The target is an AcrR family transcriptional regulator from Bacillota. Its binding site is a largely helical surface, where aliphatic and aromatic side chains lie among serines, histidines and a few charged residues.

Target sequence: MKQYTYDSITVRNICDISNVSIGSFYHHFQTKENLLSIYLAERYFEFSKEYFTKEKNLDEYDHIEKIIEIFKSIAVHCRIRGYEFVASFQSTKNKGLLPSPKEDYMNTAVFSLAFHQSVEILNQGKQEKILIEDVDTTKVSYDLCILCHGFLYNWCVSEGELDFEGLIDRVFRAYLNSLLNKPH

The starting design is a 71-residue minibinder that meets this site with helices 1 and 3.

Starting sequence: QDESDYQYFLRFLLRRVLGIDDDEEIDALINDDDGDSDDSRELREILKFFRALRKLLHRLEFGDFDEDEFQ

Structure prediction before any mutation:
């Protein structure tokens, strides 16, 4: 999708089609880019269900591999949408790009599902004593989202050439392996 | 308990767009058949914006877009 096609979509167009006022739009969203980032998250929810039903069976993976595959699926989805689309809403002014369980950021981006899933997988890993007992699972999952966003941003800057999936695999594996419970 | 992808998306919208983080309140809104609360109406408005955006993106991607419809 070309960059100028997103410029053709306006708040007025969205309001006219939805039959909802411009005032209501700005009550919920600060910018068109906020809505676009949430749209990408919605599309990922649909993609994720099909992907993990037809392409990858998460039940076949251990806890660390599950998390890695979940985040790699975000990279696969971003590649399907195209780096130009994903780049169109990468701005420090779009404050909702990262998940925050306790902040009122309006537009948490693509990573919200992966954040939730990785917290639950890490909690399961603690319960099964696979991970060290004092792991702060929310902080770890937030760290993963920050790292993934950094890879995503640089993947966009590289015009899709950066090995996004490979970075996830190498960097997350190193981090998550450091959390494994070790023999005494 | 397992949650459908659509219900997860609705919870995401309630938390991140509407600022509702109480799990019991979220559950009530997702299961609210009458739909008269202010939060239920706001959720429906948000969903209308996403449907509109989806239509516009589909039109642009498949060449259906007519800019004159929106002037």

All structures and effects described here are computed predictions, untested by experiment. Each variant is built on and compared with the reference, the best design so far.

## Variant 1: V17A

V17A, placed in the starting design, appears in the model to be highly unfavorable to binding. The valine in helix 1 rests against target F29, whereas alanine yields no reliable binding pose. A lone methyl group probably offers too little nonpolar surface here.

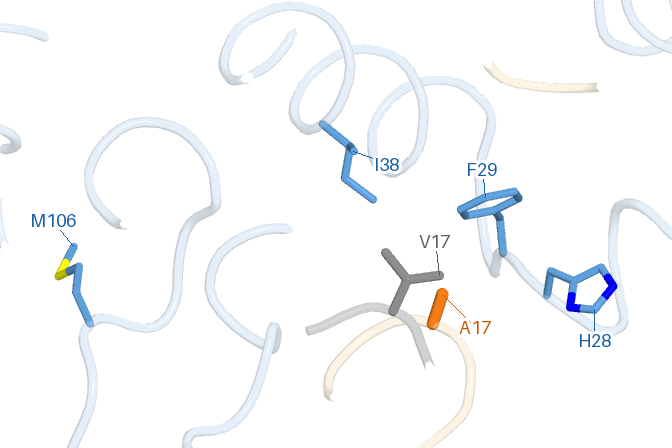
V17A near target H28, F29, I38 and M106, with the old side chain in gray, the new one in orange and target residues in blue. Each close-up shows one of several predicted models, with close polar atoms joined by dashes; the discussion ignores those that don't recur across predictions.

## Variant 2: L13F

Set against the reference, L13F has inferior predicted binding. Leucine only grazes target I38, while phenylalanine packs against target I38 and A109. Contacts shift elsewhere too, with binder V17 leaving target F29, so the larger ring may disturb the seating of helix 1.

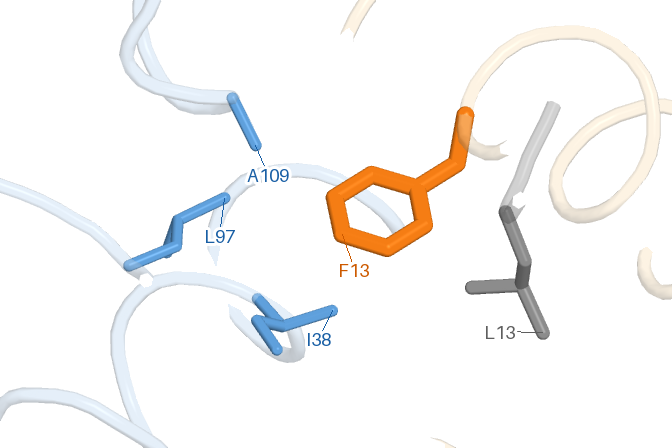
L13F near target I38, L97 and A109, with the old binder overlaid on the new pose.

## Variant 3: Q71E

With Q71E, the binder is predicted to bind much as before. Neither side chain at this terminal loop position keeps contact with the target, which probably explains why the added charge matters little.

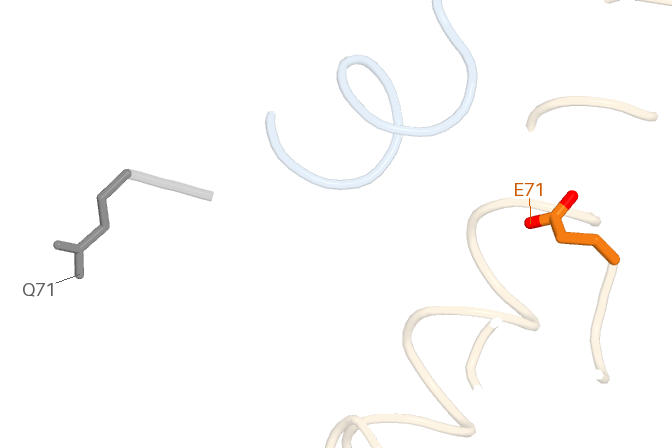
Q71E, with the old binder overlaid on the new pose and no target residue nearby.

## Variant 4: A52E

Once A52E is made, the modelled interaction is severely undermined. The alanine in helix 3 nestles against target I14, I17 and S18, and with glutamate the binder cannot be placed with confidence. This partly nonpolar niche seems ill suited to a long, charged side chain.

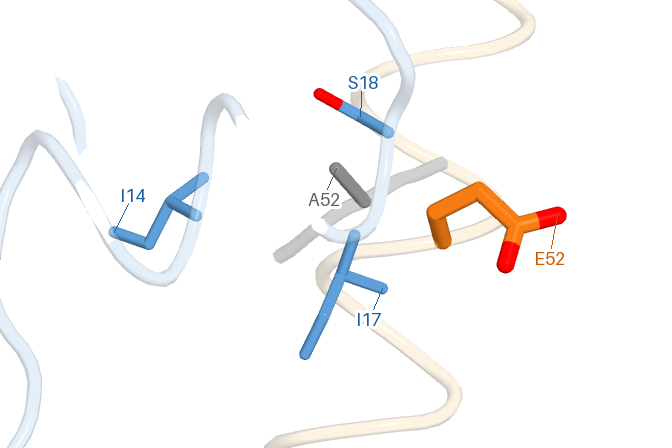
A52E beside target I14, I17 and S18.

## Variant 5: E42L+A52L

E42L+A52L is expected to weaken binding greatly. In the reference, binder E42 lies against target H28 and binder A52 fills its niche; the variant has no dependable pose. Crowding at position 52 would fit both this result and A52E, although E42L may share the blame.

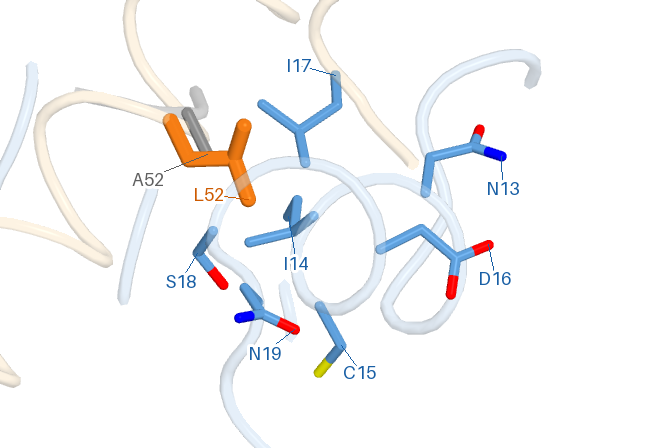
A52L near target I14, I17 and S18, with the variant overlaid on the earlier pose.

## Variant 6: F12S

In the model, F12S seems unfavorable to binding. Phenylalanine contacts target I38, T108 and S112, whereas serine makes a hydrogen bond to the backbone of target M106. That bond apparently cannot repay the loss of a broad aromatic surface.

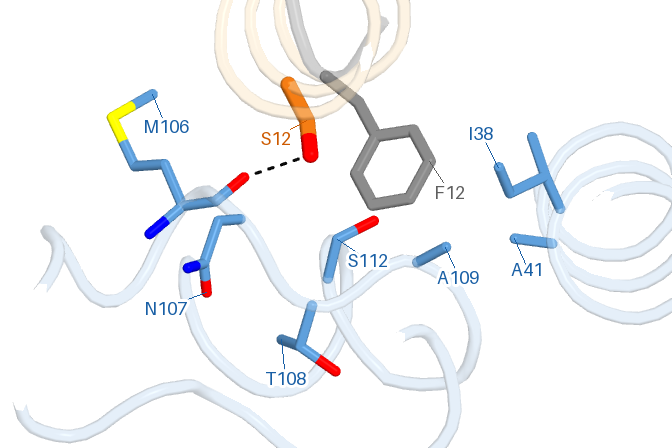
F12S among target I38, M106, T108 and S112.

## Variant 7: K48F+Q71D

Compared with the reference, K48F+Q71D shows poorer computed binding. Phenylalanine touches target V20 just as lysine does, and binder position 71 still has no lasting partner. The contacts do not explain the decline.

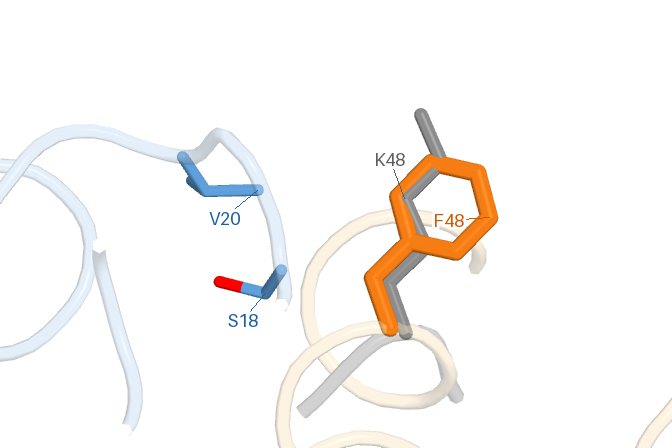
K48F beside target S18 and V20.

## Variant 8: D5P

D5P is predicted to make the binder bind better. Aspartate only brushes target K49, but proline packs against target F45, E46 and K49. Nearby, binder Y8 gains hydrogen bonds to target S112 and H116, although binder F49 loses some packing.

Proline may help by presenting a compact nonpolar ring early in helix 1 and by removing a negative charge near target E46. This variant becomes the reference.

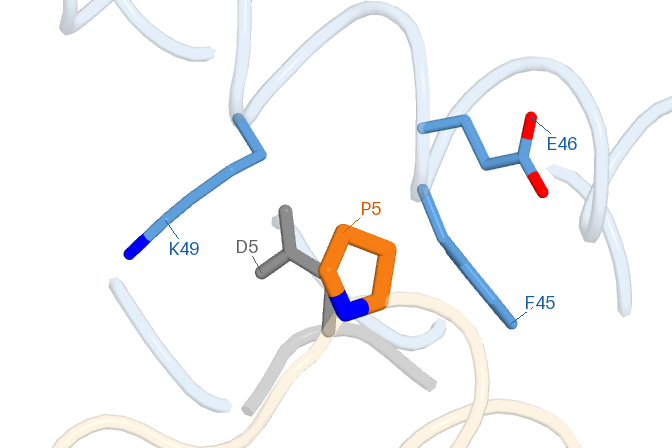
D5P beside target F45, E46 and K49.

## Variant 9: F9K+E42S

After F9K+E42S, the computed interaction is roughly preserved. Binder F9 spans target I38, E42 and F45; lysine retains only target E42 and approaches the like charge of target R43. Serine at binder position 42 scarcely reaches target H28, and binder P5 loses its packing.

Binder F12, however, gains target A41, E42 and F45, which may compensate. Neither substitution is kept.

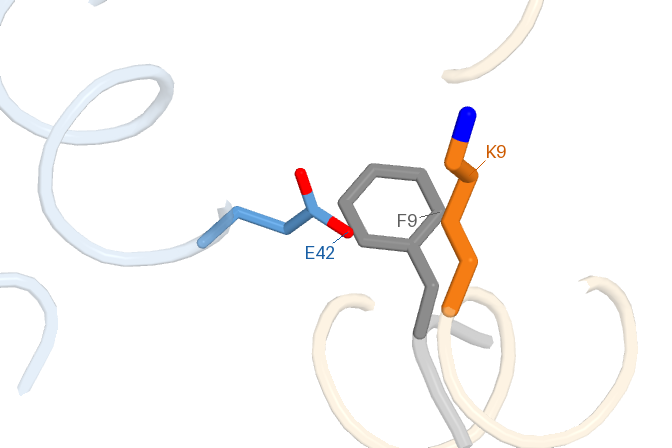
F9K beside target E42, with the old binder overlaid on the new pose.

## Variant 10: F70Y

F70Y is expected to leave binding essentially as it is. Neither ring at this loop position engages the target steadily, and binder Y8 loses its hydrogen bond to target H116 without evident cost. The reference stands.

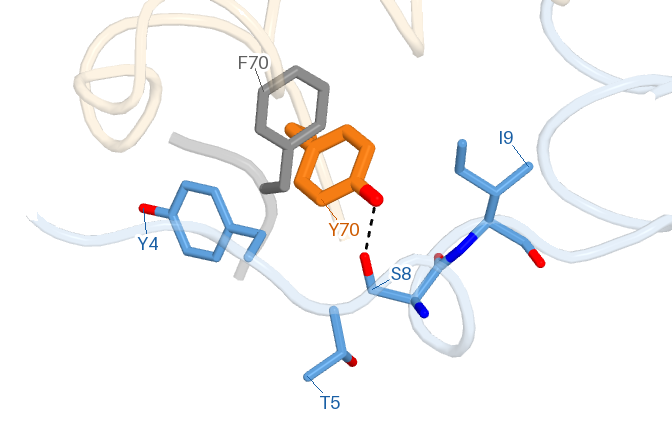
F70Y with target Y4, T5, S8 and I9.

## Variant 11: K55F

K55F seems inconsequential for predicted binding. Phenylalanine settles against target I17, which lysine hardly reaches, but the binder loses hydrogen bonds from Y8 and a salt bridge from E61 to target R81. Gain and loss may cancel, and the substitution is not retained.

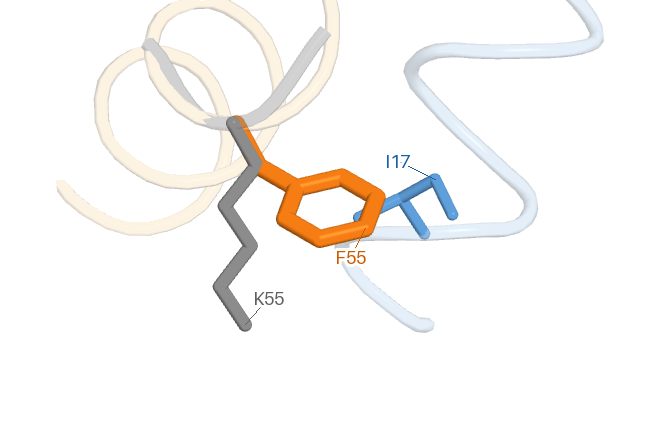
K55F beside target I17.

## Variant 12: E45Y+A52N

Set against the reference, E45Y+A52N has far inferior modelled binding. Binder E45 ordinarily touches target V20 and hydrogen-bonds to target S24 and H28, but the variant gives no trustworthy pose. Disruption of those bonds, crowding of the A52 niche, or both could be responsible.

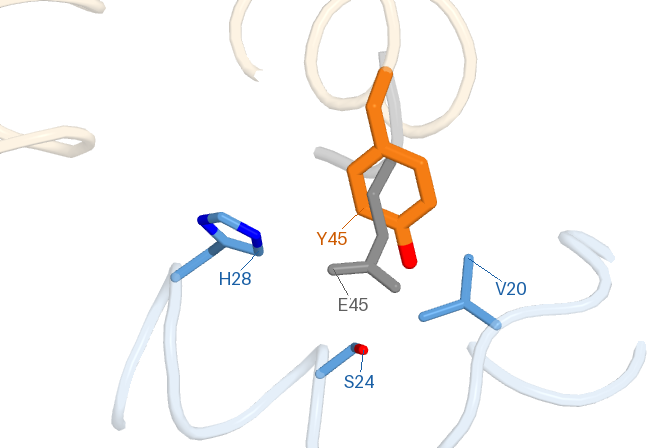
E45Y near target V20, S24 and H28.

## Variant 13: I46Q

I46Q makes the binder bind far worse in the prediction. Isoleucine lies against the rings of target H28 and F29, and glutamine leaves the pose unresolved. A flexible, polar amide is probably a poor replacement for this branched hydrocarbon.

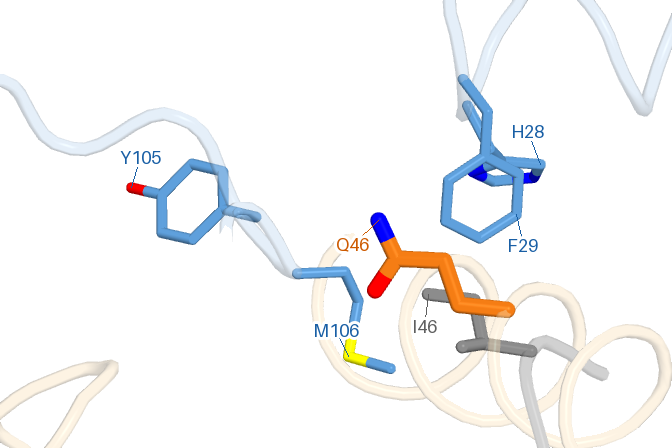
I46Q near target H28, F29, Y105 and M106.

## Variant 14: F9T

Once F9T is made, the predicted interaction is undermined. Threonine hydrogen-bonds to target E42 but gives up the ring's contacts with target I38 and F45. The pose shifts, and binder P5 loses its packing.

Similar losses are tolerated in F9K+E42S, so the missing ring is not a full explanation. Threonine's shorter reach or lower helix propensity may contribute.

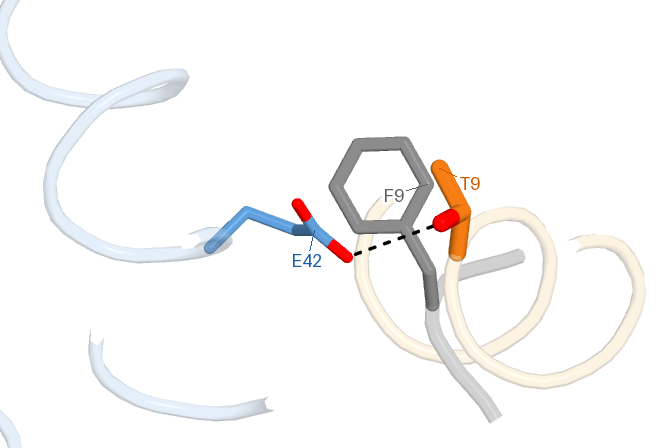
F9T beside target E42, with the old binder overlaid on the new pose.

## Variant 15: R16D+F62L

R16D+F62L is expected to improve binding. Binder R16 has no stable target partner, whereas aspartate accepts a hydrogen bond from target S112. Neither residue at binder position 62 makes steady contact.

Along helix 1, F12 gains target F45, L13 gains target I38, and R15 hydrogen-bonds to target H116, while Y8 and V17 give up some contacts. This pattern suggests a role for D16, but neither substitution is tested alone. Both pass into the new reference.

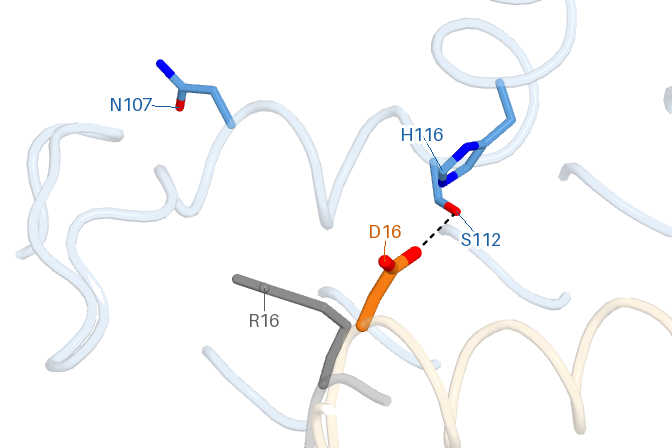
R16D near target N107, S112 and H116.

## Variant 16: F49Y

Placed in the reference, F49Y appears unfavorable to modelled binding. Phenylalanine sits among target I14, V20, S24, F25, H28, F29 and L35. Tyrosine keeps much of this packing and adds hydrogen bonds to target S24 and the backbone of target S21 and F25, while binder E42 loses its bond to target H27. Burying a hydroxyl in this mostly nonpolar pocket may cost more than the new bonds return.

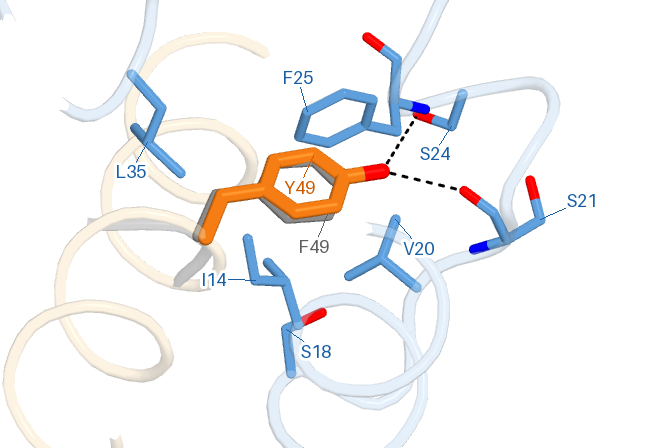
F49Y among target I14, V20, S21, S24, F25 and L35.

## Variant 17: P5H+E45S

Beside the reference, P5H+E45S has weaker predicted binding. Proline contacts target E46 and K49, whereas histidine contacts target F45 and E46 and hydrogen-bonds to target E42. Serine preserves glutamate's hydrogen bonds to target S24 and H28 but no longer reaches target V20. Binder Y8 also loses its bond to target S112. Either substitution could account for the decline.

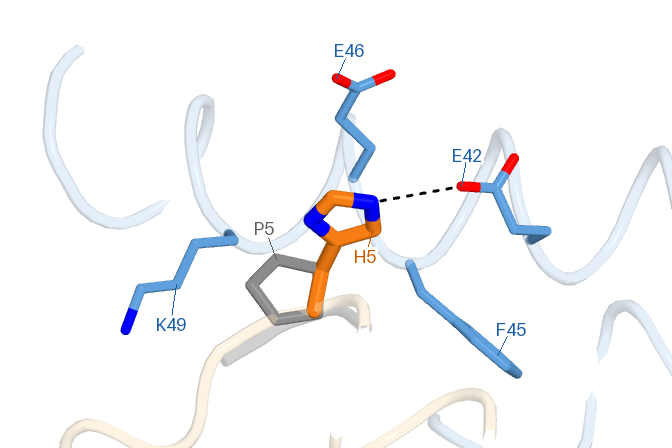
P5H near target E42, F45, E46 and K49.

## Variant 18: Y8E+F50Y

With Y8E+F50Y, the binder is computed to bind worse. Binder Y8 lies against target F45 and L113 and hydrogen-bonds to target S112, while glutamate merely skims the nonpolar pair. At binder position 50, tyrosine keeps target Y39 and E42, adding contact with target I38 and a hydrogen bond to target E42. Lost aromatic packing at position 8 is a plausible cause, though it is not isolated.

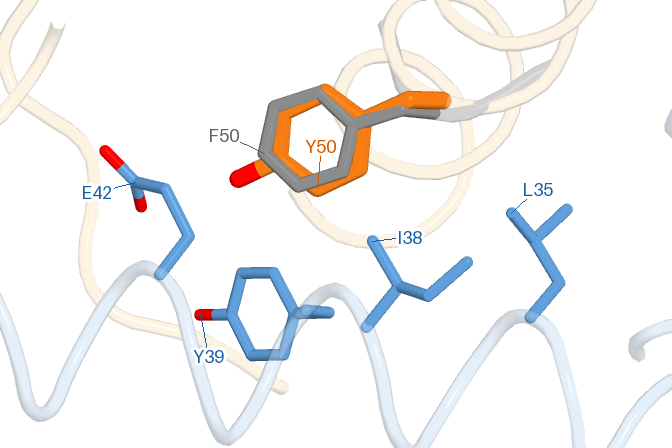
F50Y among target L35, I38, Y39 and E42.

## What the target wants

The best design overall is D5P+R16D+F62L, which has a confidently modelled interface and far better predicted binding than the start.

Final sequence: QDESPYQYFLRFLLRDVLGIDDDEEIDALINDDDGDSDDSRELREILKFFRALRKLLHRLELGDFDEDEFQ

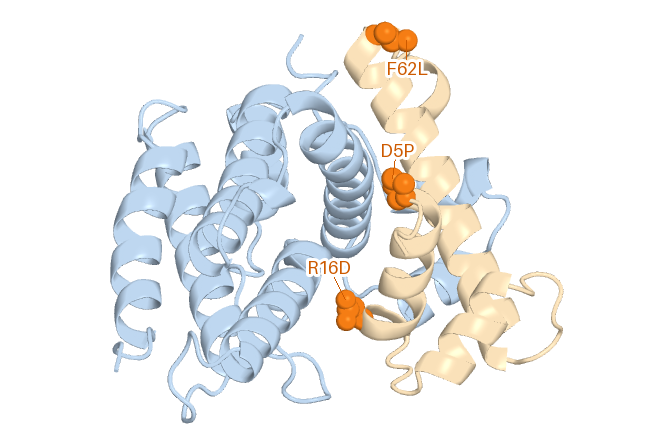
The final complex, with the target in pale blue, the binder in pale orange and the side chains of D5P+R16D+F62L as orange spheres.

On binder helix 3, the predictions favor a nonpolar face: isoleucine at 46, phenylalanine rather than tyrosine at 49, and a small alanine at 52 against target I14, I17 and S18. Binder F50, L53, L56, L57 and L60 extend this face, and E45 hydrogen-bonds to target S24 and H28, although none of these is varied alone.

On helix 1, they favor proline at 5, phenylalanine at 12, leucine rather than phenylalanine at 13, and valine rather than alanine at 17. Binder Y8 and F9 cover target F45, with less clear evidence that their rings are required. Aspartate at 16, facing target S112, is favored in combination with F62L.

The predictions argue against enlarging position 52 and against trading well-packed nonpolar side chains for polar ones at 12, 46 or 49. A new hydrogen bond does not by itself signal better predicted binding, and the single substitutions at loop positions 70 and 71 offer no computed advantage.